# Fitting a minibinder to a bacterial cytochrome c

How does a small protein cover greasy side chains while satisfying the polar groups among them? That was the problem posed by this site on cytochrome c from Gammaproteobacteria, where helices and loops mix hydrocarbon with hydroxyls and charges.

The target sequence: MVRHILVITLTCLLMIGQPAAEQGINQAMRQIEEAIHLTPDIYNGREVYRICAVCHMPEGWGTEDGYYPQIAGQHSTVIIKQLADILARNRDTPTMFPFTILENLQPQEFADVAAYLAGQPMTRDNGLGPGTDLEHGKRLYEENCIDCHGKNGEGTKKDYMPLIQGQHYNYLVRQFEWIRTGKRRNADEKMVEQIQGFTDRNISAIMDYTSRLKPPSGRLAAPGWQNPDFPNFFRGESPK

The starting minibinder, 65 residues long: MFEIEYLKNPLHFRARANIGDPDVEYLEVKINPDPDDPDDPDDPGYRFVVKIKYKDGSTEKFKER

Structure prediction before any mutation:
Amino acid sequence: MVRHILVITLTCLLMIGQPAAEQGINQAMRQIEEAIHLTPDIYNGREVYRICAVCHMPEGWGTEDGYYPQIAGQHSTVIIKQLADILARNRDTPTMFPFTILENLQPQEFADVAAYLAGQPMTRDNGLGPGTDLEHGKRLYEENCIDCHGKNGEGTKKDYMPLIQGQHYNYLVRQFEWIRTGKRRNADEKMVEQIQGFTDRNISAIMDYTSRLKPPSGRLAAPGWQNPDFPNFFRGESPK
Amino acid sequence: MFEIEYLKNPLHFRARANIGDPDVEYLEVKINPDPDDPDDPDDPGYRFVVKIKYKDGSTEKFKER
């Protein structure tokens, strides 16, 4: 009798410990599973992207200062996962969350916009790190990142590993810090474990090296190219 | 499909979904590329501010530096 009471009590306490995090993970997993089996509608993907382009720009390149990341050319599975995680609040992003609510995004819209973005050519001109510790950064990348993100940061569609080649330095640093500090709750557990011991120097060095990994030339936009899908897009004044 | 209404300038606008049926009436979005510029005294130091207006009259506000 006493053993059964103790087991039940301990099990209940363990199950009470993280109900909110488990709910968001389960919601996102259901939406991802549905979305990856849907046939994408690229035309609807373009329409879904219209409001996103206010920040990520028509090209999906974001901004060189890394405030808005490049999402052009990203694996569609990664985009689907990130949208599902944002809507489920598994990733704190005050910038993105309101737009997922405004659009009333469903798994079909996840599939559609992800397919649209995955086909976009990537910028040649992403934001770079300081360039002062690249050999250290290269060594850390080779020791810690290649098995998941690949030799050139290409990631994998199949395993939901983000393509990180051509990404802005300041975005990489911010995301790495958020993963390390638990602010980005949707992080891969292996990555969280891998980076626990990283110093500020290590983070700067590895993200500087990573920011310089180039996409294949066939994935890059031609110089001066603008996305023709948004010919009337108002490109408000950027900081001068 | 979204309808965008510019308010003060192209970086300050309202967005409404006209093909969705969300609980949201509109977003009011403010993008400040130079948050140290005194041109926007309401939210100093923030590069991005969004106010969600819900159809029930409630609001939420999100800010990012």

Every structure here was modelled, and every verdict on binding is a prediction from a computed interface, with nothing measured. Each variant was made from the running best, initially the starting design. Replacements always refer to the binder.

## Phe48→His

The Phe48→His variant was predicted to bind far more avidly than the start, and became the running best. The start had no reliable placement on the target. Now His48, on strand 4, lay against target Tyr67, Tyr68 and Thr95, hydrogen bonding to Tyr68 and Thr95. Histidine probably suited these hydroxyls because its ring offers nitrogens that phenylalanine lacks.

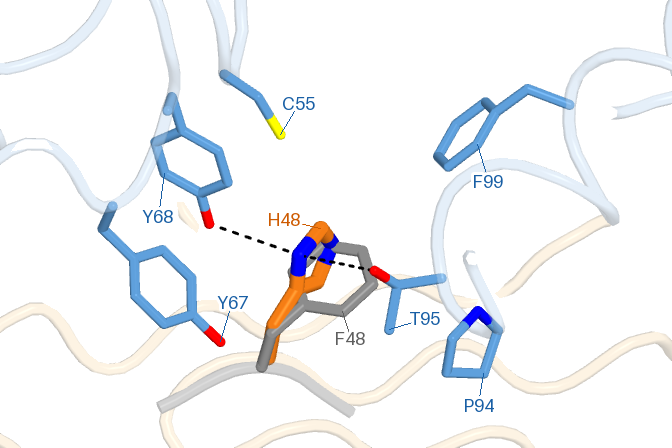
Phe48→His, with the old side chain gray, the new one orange, and target residues including Tyr67, Tyr68 and Thr95 blue. In every panel, a dashed line is a polar contact in that particular model; the text goes by what most predictions agree on, which may be fewer bonds.

## Ala17→Ile/Val24→Tyr/His48→Trp

Following these replacements, predicted binding was severely impaired. Ala17 had rested on target Leu102, Val24 had grazed Ile101 and Leu102, and His48 had supplied hydrogen bonds. With all three enlarged, no convincing complex emerged. Crowding is plausible, though we cannot say where.

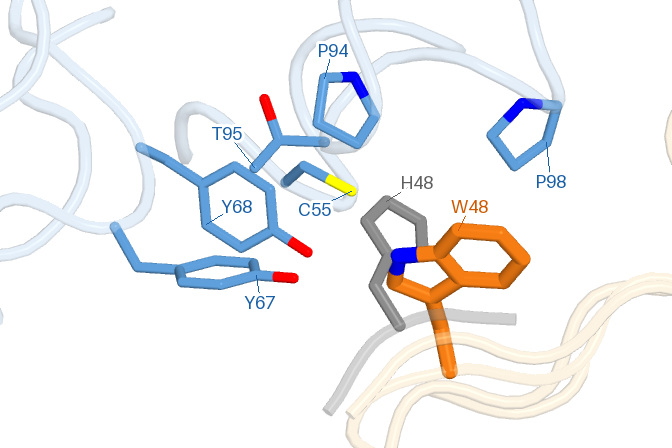
His48→Trp beside target Tyr67, Tyr68 and Thr95.

## Phe2→Asn/Glu64→Val

Computed binding strength for this variant was far lower than for the running best. Phe2, on strand 1, had covered target Arg50, Ile51 and Glu103, while Glu64, on strand 5, had hydrogen bonded to Tyr67 and Thr95. Losing the ring, the carboxylate or both could explain why the binder's placement became uncertain.

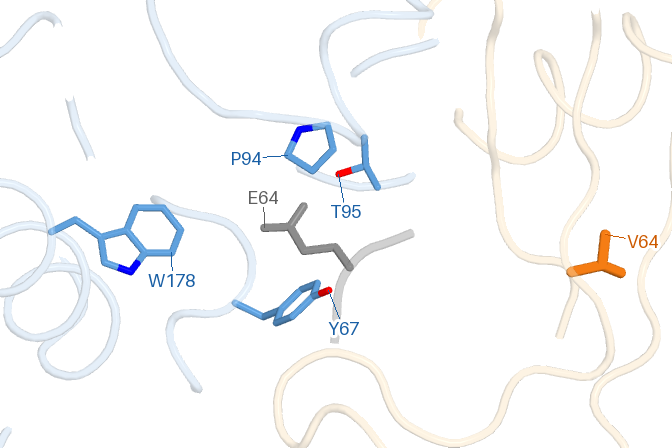
Glu64→Val, overlaid on the earlier pose, near target Tyr67, Pro94 and Thr95.

## Asp21→Asn

Owing to Asp21→Asn, the modelled complex weakened. In its binder loop, Asp21 had leaned on target Ile101. Asn21 found no lasting partner, and the binder sat differently. The amide keeps the size but removes the charge, and the contacts do not show why that moved the binder.

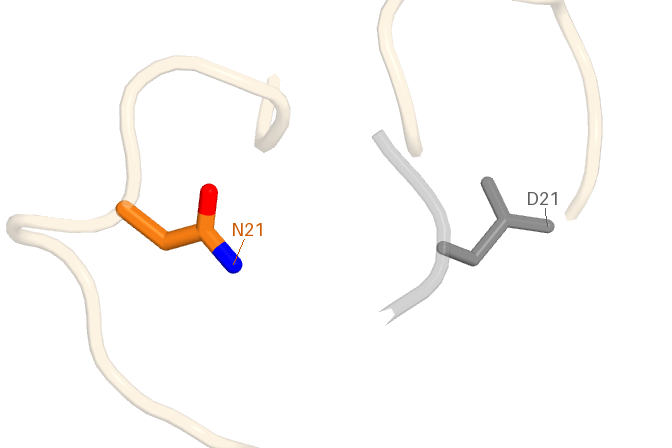
Asp21→Asn, with the old binder overlaid on the new pose and no target residue close enough to draw.

## Phe2→Leu/Leu11→Asn

This variant was expected to bind about as well as the running best, and was not kept. Leu2 still met target Arg50 and Ile51, losing Glu103 but adding a backbone hydrogen bond to Arg50. Asn11 gave up only a faint contact with target Glu237. An aromatic ring at position 2 thus seemed dispensable.

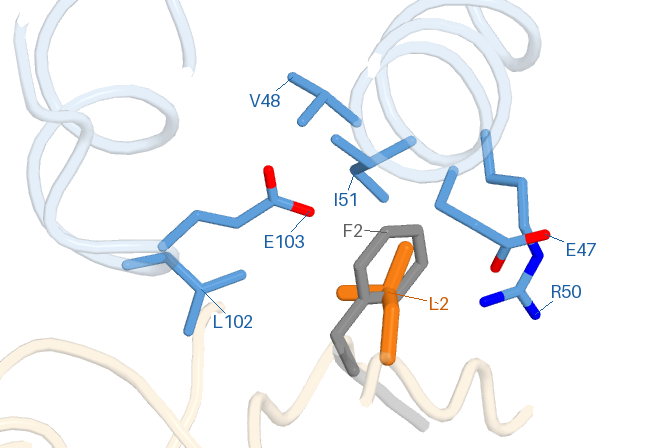
Phe2→Leu near target Arg50, Ile51 and Glu103.

## Lys63→Arg

Following Lys63→Arg, predicted binding was essentially unchanged, so lysine stayed. Both residues only brushed target Pro94 and Thr95 from strand 5. Exchanging long, positive side chains at such a marginal contact presumably altered little.

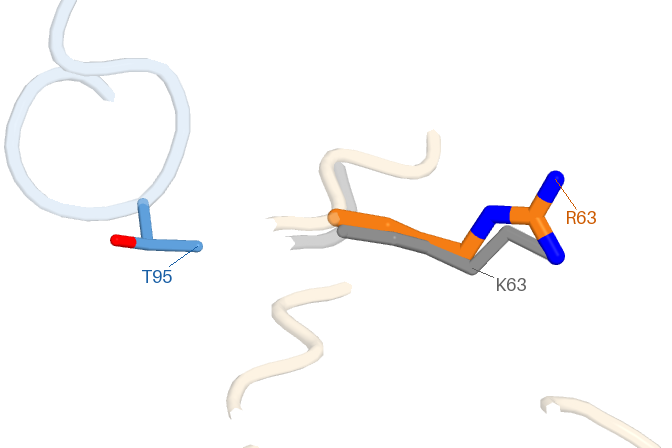
Lys63→Arg beside target Thr95.

## Phe2→Gln/Arg47→Leu/Lys63→Ser

Modelled binding strength fell far below that of the running best, and no dependable pose remained. Binder Arg47 had formed a salt bridge with target Asp65 and lain against Tyr67. Leucine cannot pair charges, but Phe2's packing and Lys63's light touch were disturbed too, so the cause stayed unresolved.

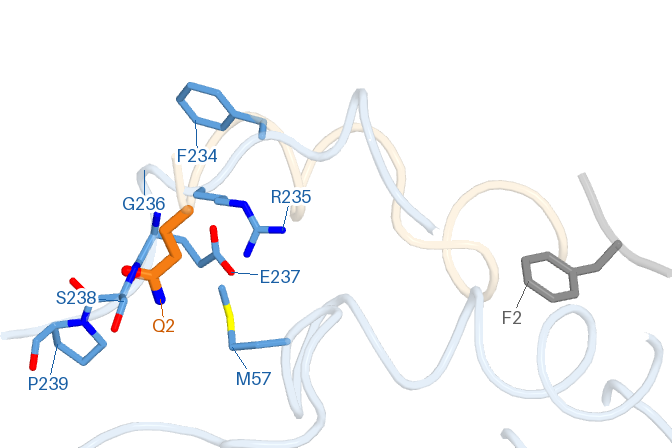
Phe2→Gln, overlaid on the earlier pose, with target Met57, Phe234 and Glu237.

## Pro10→Met/Val24→Phe

With these loop replacements, the complex was predicted to weaken greatly. Pro10 had sat against target Phe234, and Val24 at the edge of Ile101 and Leu102. Afterwards the binder could not be placed with confidence. Removing proline may have loosened a loop, or phenylalanine may have lacked room.

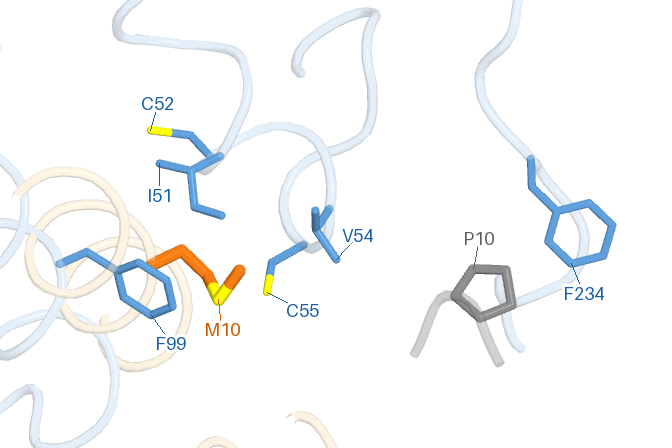
Pro10→Met, overlaid on the earlier pose, with target Ile51, Val54 and Phe234.

## Phe2→Thr

The Phe2→Thr variant was predicted to bind less avidly than the running best. Where phenylalanine had spanned target Arg50, Ile51 and Glu103, threonine just reached Ile51. In this background, the shorter side chain apparently surrendered packing without compensation.

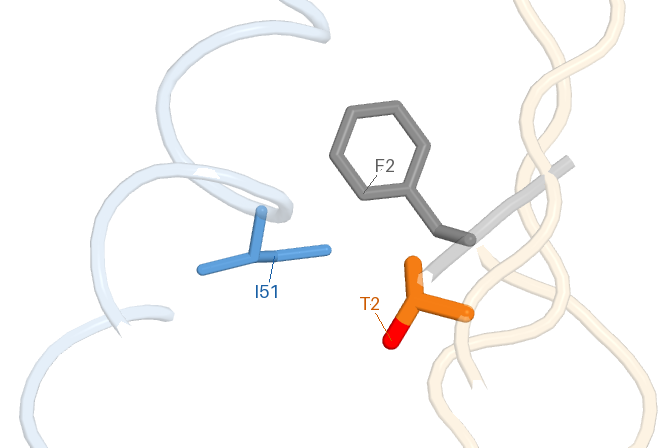
Phe2→Thr near target Ile51, with the old binder overlaid on the new pose.

## Phe2→Thr/Leu11→Pro/Asp21→Asn

Following this combination, computed binding was heavily impaired. The old residues had touched target Arg50, Ile51, Glu103, Glu237 and Ile101, whereas the variant had no trustworthy placement. Thr2 and Asn21 had each been unfavorable alone, and proline may additionally have strained its loop.

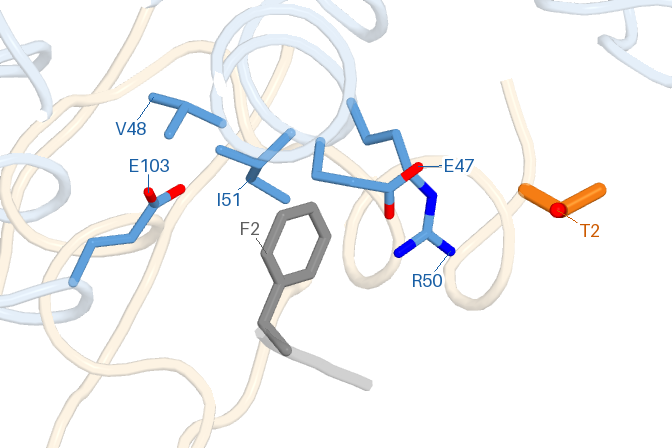
Phe2→Thr, overlaid on the earlier pose, near target Arg50, Ile51 and Glu103.

## Ile4→Lys/Ala15→Asp

Predicted binding strength was much lower than for the running best, with no settled pose. Ile4, on strand 1, had pressed against target Ile51, and Ala15, on strand 2, had skimmed Ile51 and Leu102. Burying charges against hydrocarbon costs them their water, a likely problem here.

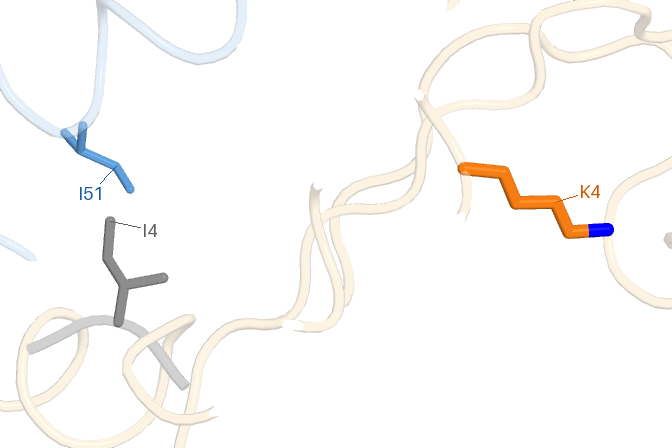
Ile4→Lys, overlaid on the earlier pose, beside target Ile51.

## Leu27→Pro

Owing to Leu27→Pro, the modelled complex weakened sharply and its arrangement became uncertain. Leu27, on strand 3, had nestled against target Pro98, Phe99 and Leu102. Proline has less reach and lacks the backbone NH used in strand pairing, so both packing and fold may have suffered.

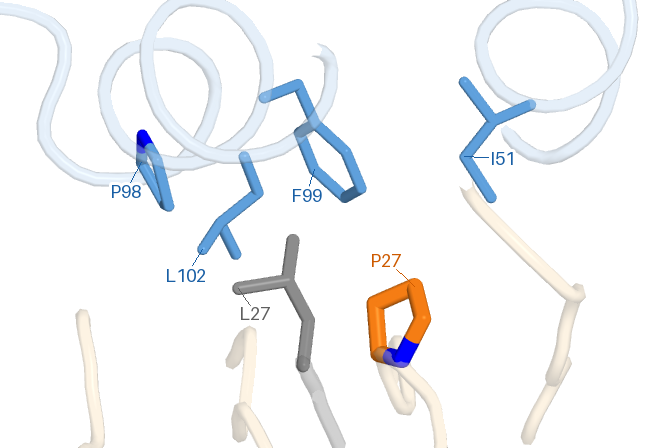
Leu27→Pro with target Pro98, Phe99 and Leu102.

## Phe2→Met

The Phe2→Met variant was expected to bind about as well as the running best, and was set aside. Met2 retained target Ile51 and Glu103, reached Leu102 and made a backbone hydrogen bond to Arg50. Elsewhere, binder His48 lost its bond to target Thr95. A flexible hydrophobic chain seemed an adequate substitute for the ring.

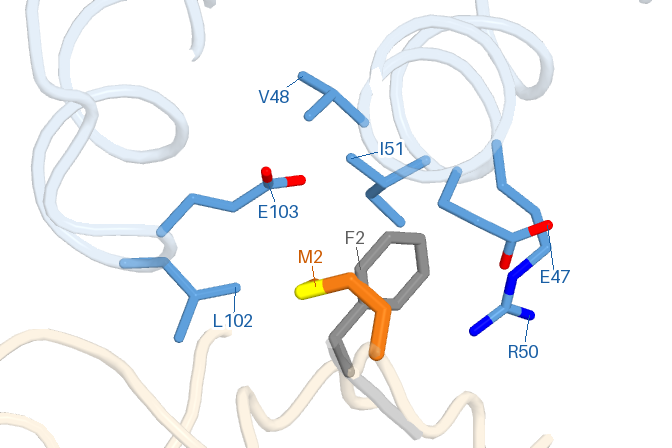
Phe2→Met among target Arg50, Ile51, Leu102 and Glu103.

## Phe13→Tyr/Leu27→Ser/Ile31→Val

Following these strand replacements, predicted binding deteriorated greatly, leaving no credible pose. Phe13 had covered target Ile51 and Val54, Leu27 had occupied the patch around Phe99, and Ile31 had grazed Val54, Cys55 and Tyr68. Adding hydroxyls and trimming hydrocarbon probably suited this oily surface poorly, though no replacement was isolated.

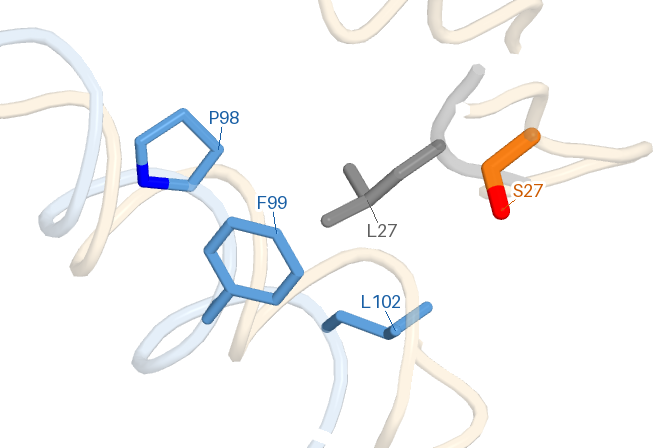
Leu27→Ser, overlaid on the earlier pose, with target Pro98, Phe99 and Leu102.

## Phe2→Thr/Leu11→Gly/Ile19→Lys

Computed binding strength was higher than for the running best, and all three replacements were carried forward. In place of phenylalanine's broad packing, Thr2 hydrogen bonded to target Glu103 and made a backbone bond to Arg50. Gly11 lost the slight contact with target Glu237, while Lys19 brushed Asn104 as well as Glu103. Binder Tyr6 and Pro10 also gained contacts with target Phe234 and Gly236, respectively.

Remember that Thr2 alone had fared worse. A more flexible loop or a positive charge near target Glu103 may have helped it settle, but the gain belongs to the combination.

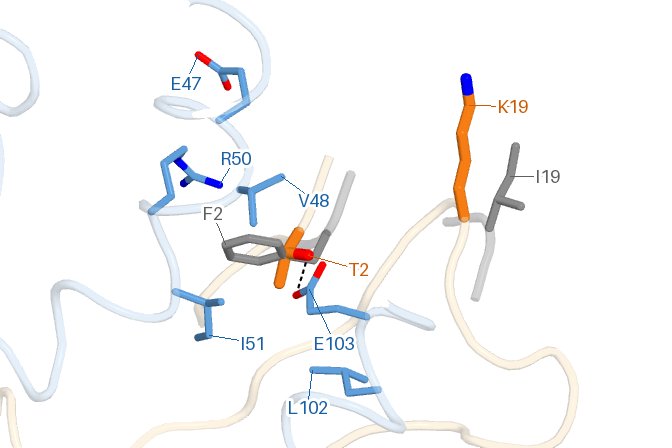
Phe2→Thr/Ile19→Lys with target Arg50, Ile51 and Glu103.

## Phe62→Tyr

With Phe62→Tyr, the complex was predicted to hold about as before, and phenylalanine stayed. Either ring, on strand 5, lay against target Pro94, Phe97 and Pro98. The added hydroxyl apparently contributed little.

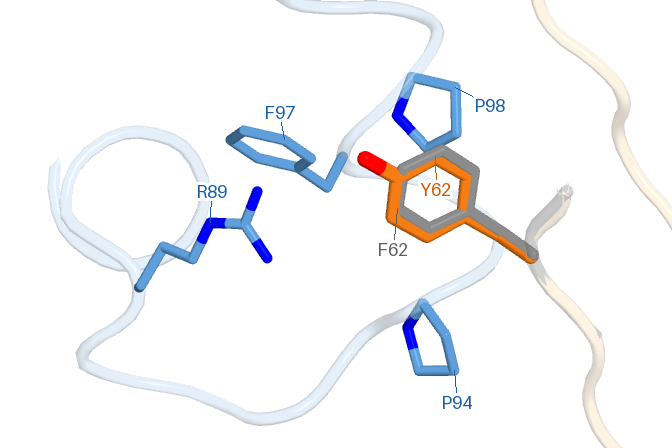
Phe62→Tyr beside target Pro94, Phe97 and Pro98.

## Asp21→Asn/Val29→Tyr

This variant was predicted to bind more avidly than the running best, and took its place. Val29, on strand 3, had met only target Phe99. Tyr29 kept that contact, reached Thr95 and hydrogen bonded to Tyr68. Asn21 exchanged packing against target Ile101 for a hydrogen bond to its backbone, preserving the main-chain bond with Leu102.

Elsewhere, binder Ile31 gained target Pro239 and Lys240, Arg47 left Asp65 and Tyr67 for the Lys240 backbone, and Pro10 lost Gly236. It is tempting to credit tyrosine, which can bridge oily and polar surfaces, but Asn21 had been tried alone only in an earlier background, so their contributions cannot be separated.

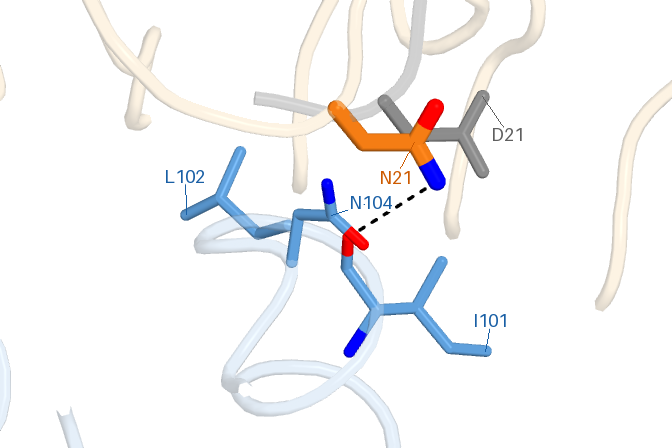
Asp21→Asn near target Ile101, Leu102 and Asn104.

## Leu27→Ile

Following Leu27→Ile, modelled binding was impaired, so leucine stayed. Both isomers touched target Pro98, Phe99 and Leu102. Binder Ile4 and Val50 gained packing, but Met1 lost target Arg50, and the hydrogen bonds from Arg47 to target Lys240 and Glu64 to target Thr95 disappeared. Branching nearer the backbone may have nudged the sheet.

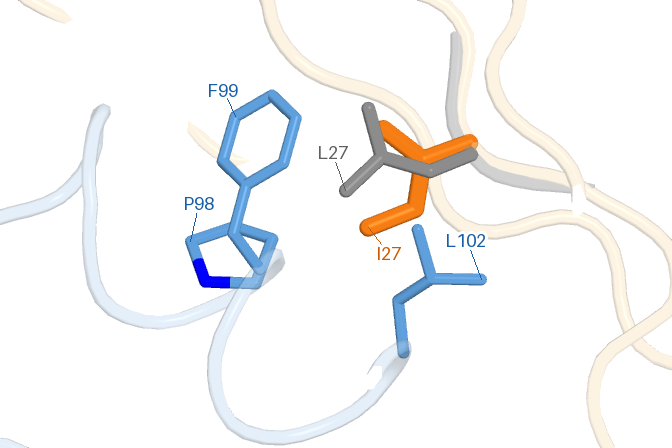
Leu27→Ile against target Pro98, Phe99 and Leu102.

## What this target wants

The best design overall carried Phe2→Thr/Leu11→Gly/Ile19→Lys/Asp21→Asn/Val29→Tyr/Phe48→His. It had a confidently modelled interface and was predicted to bind far better than the start.

Its sequence: MTEIEYLKNPGHFRARANKGNPDVEYLEYKINPDPDDPDDPDDPGYRHVVKIKYKDGSTEKFKER

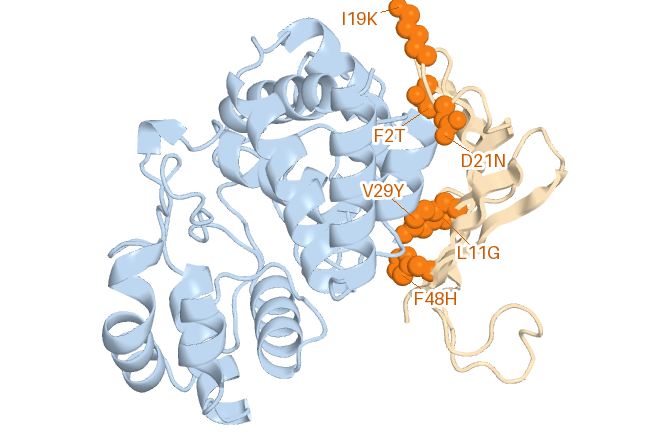
The final complex, with the target pale blue, the binder pale orange and side chains differing from the start as orange spheres.

The predictions favor a sheet with a hydrophobic center. Binder Ile4 and Phe13 cover target Ile51 and Val54, Leu27 fits Pro98, Phe99 and Leu102, and an aromatic ring at binder position 62 meets target Pro94, Phe97 and Pro98.

Around that center, they favor hydrogen bonding side chains. Binder His48, the clearest single gain, joins Tyr29 and Glu64 in facing target Tyr67, Tyr68 and Thr95. Binder position 2 accepts a sizable hydrophobic residue, while Thr2 and Asn21 were favored only in particular combinations.

The predictions argue against proline or isoleucine at binder position 27 and phenylalanine at 48. Less certainly, because the replacements came in groups, they discourage charges or hydroxyls in the hydrophobic center and bulky rings at position 24.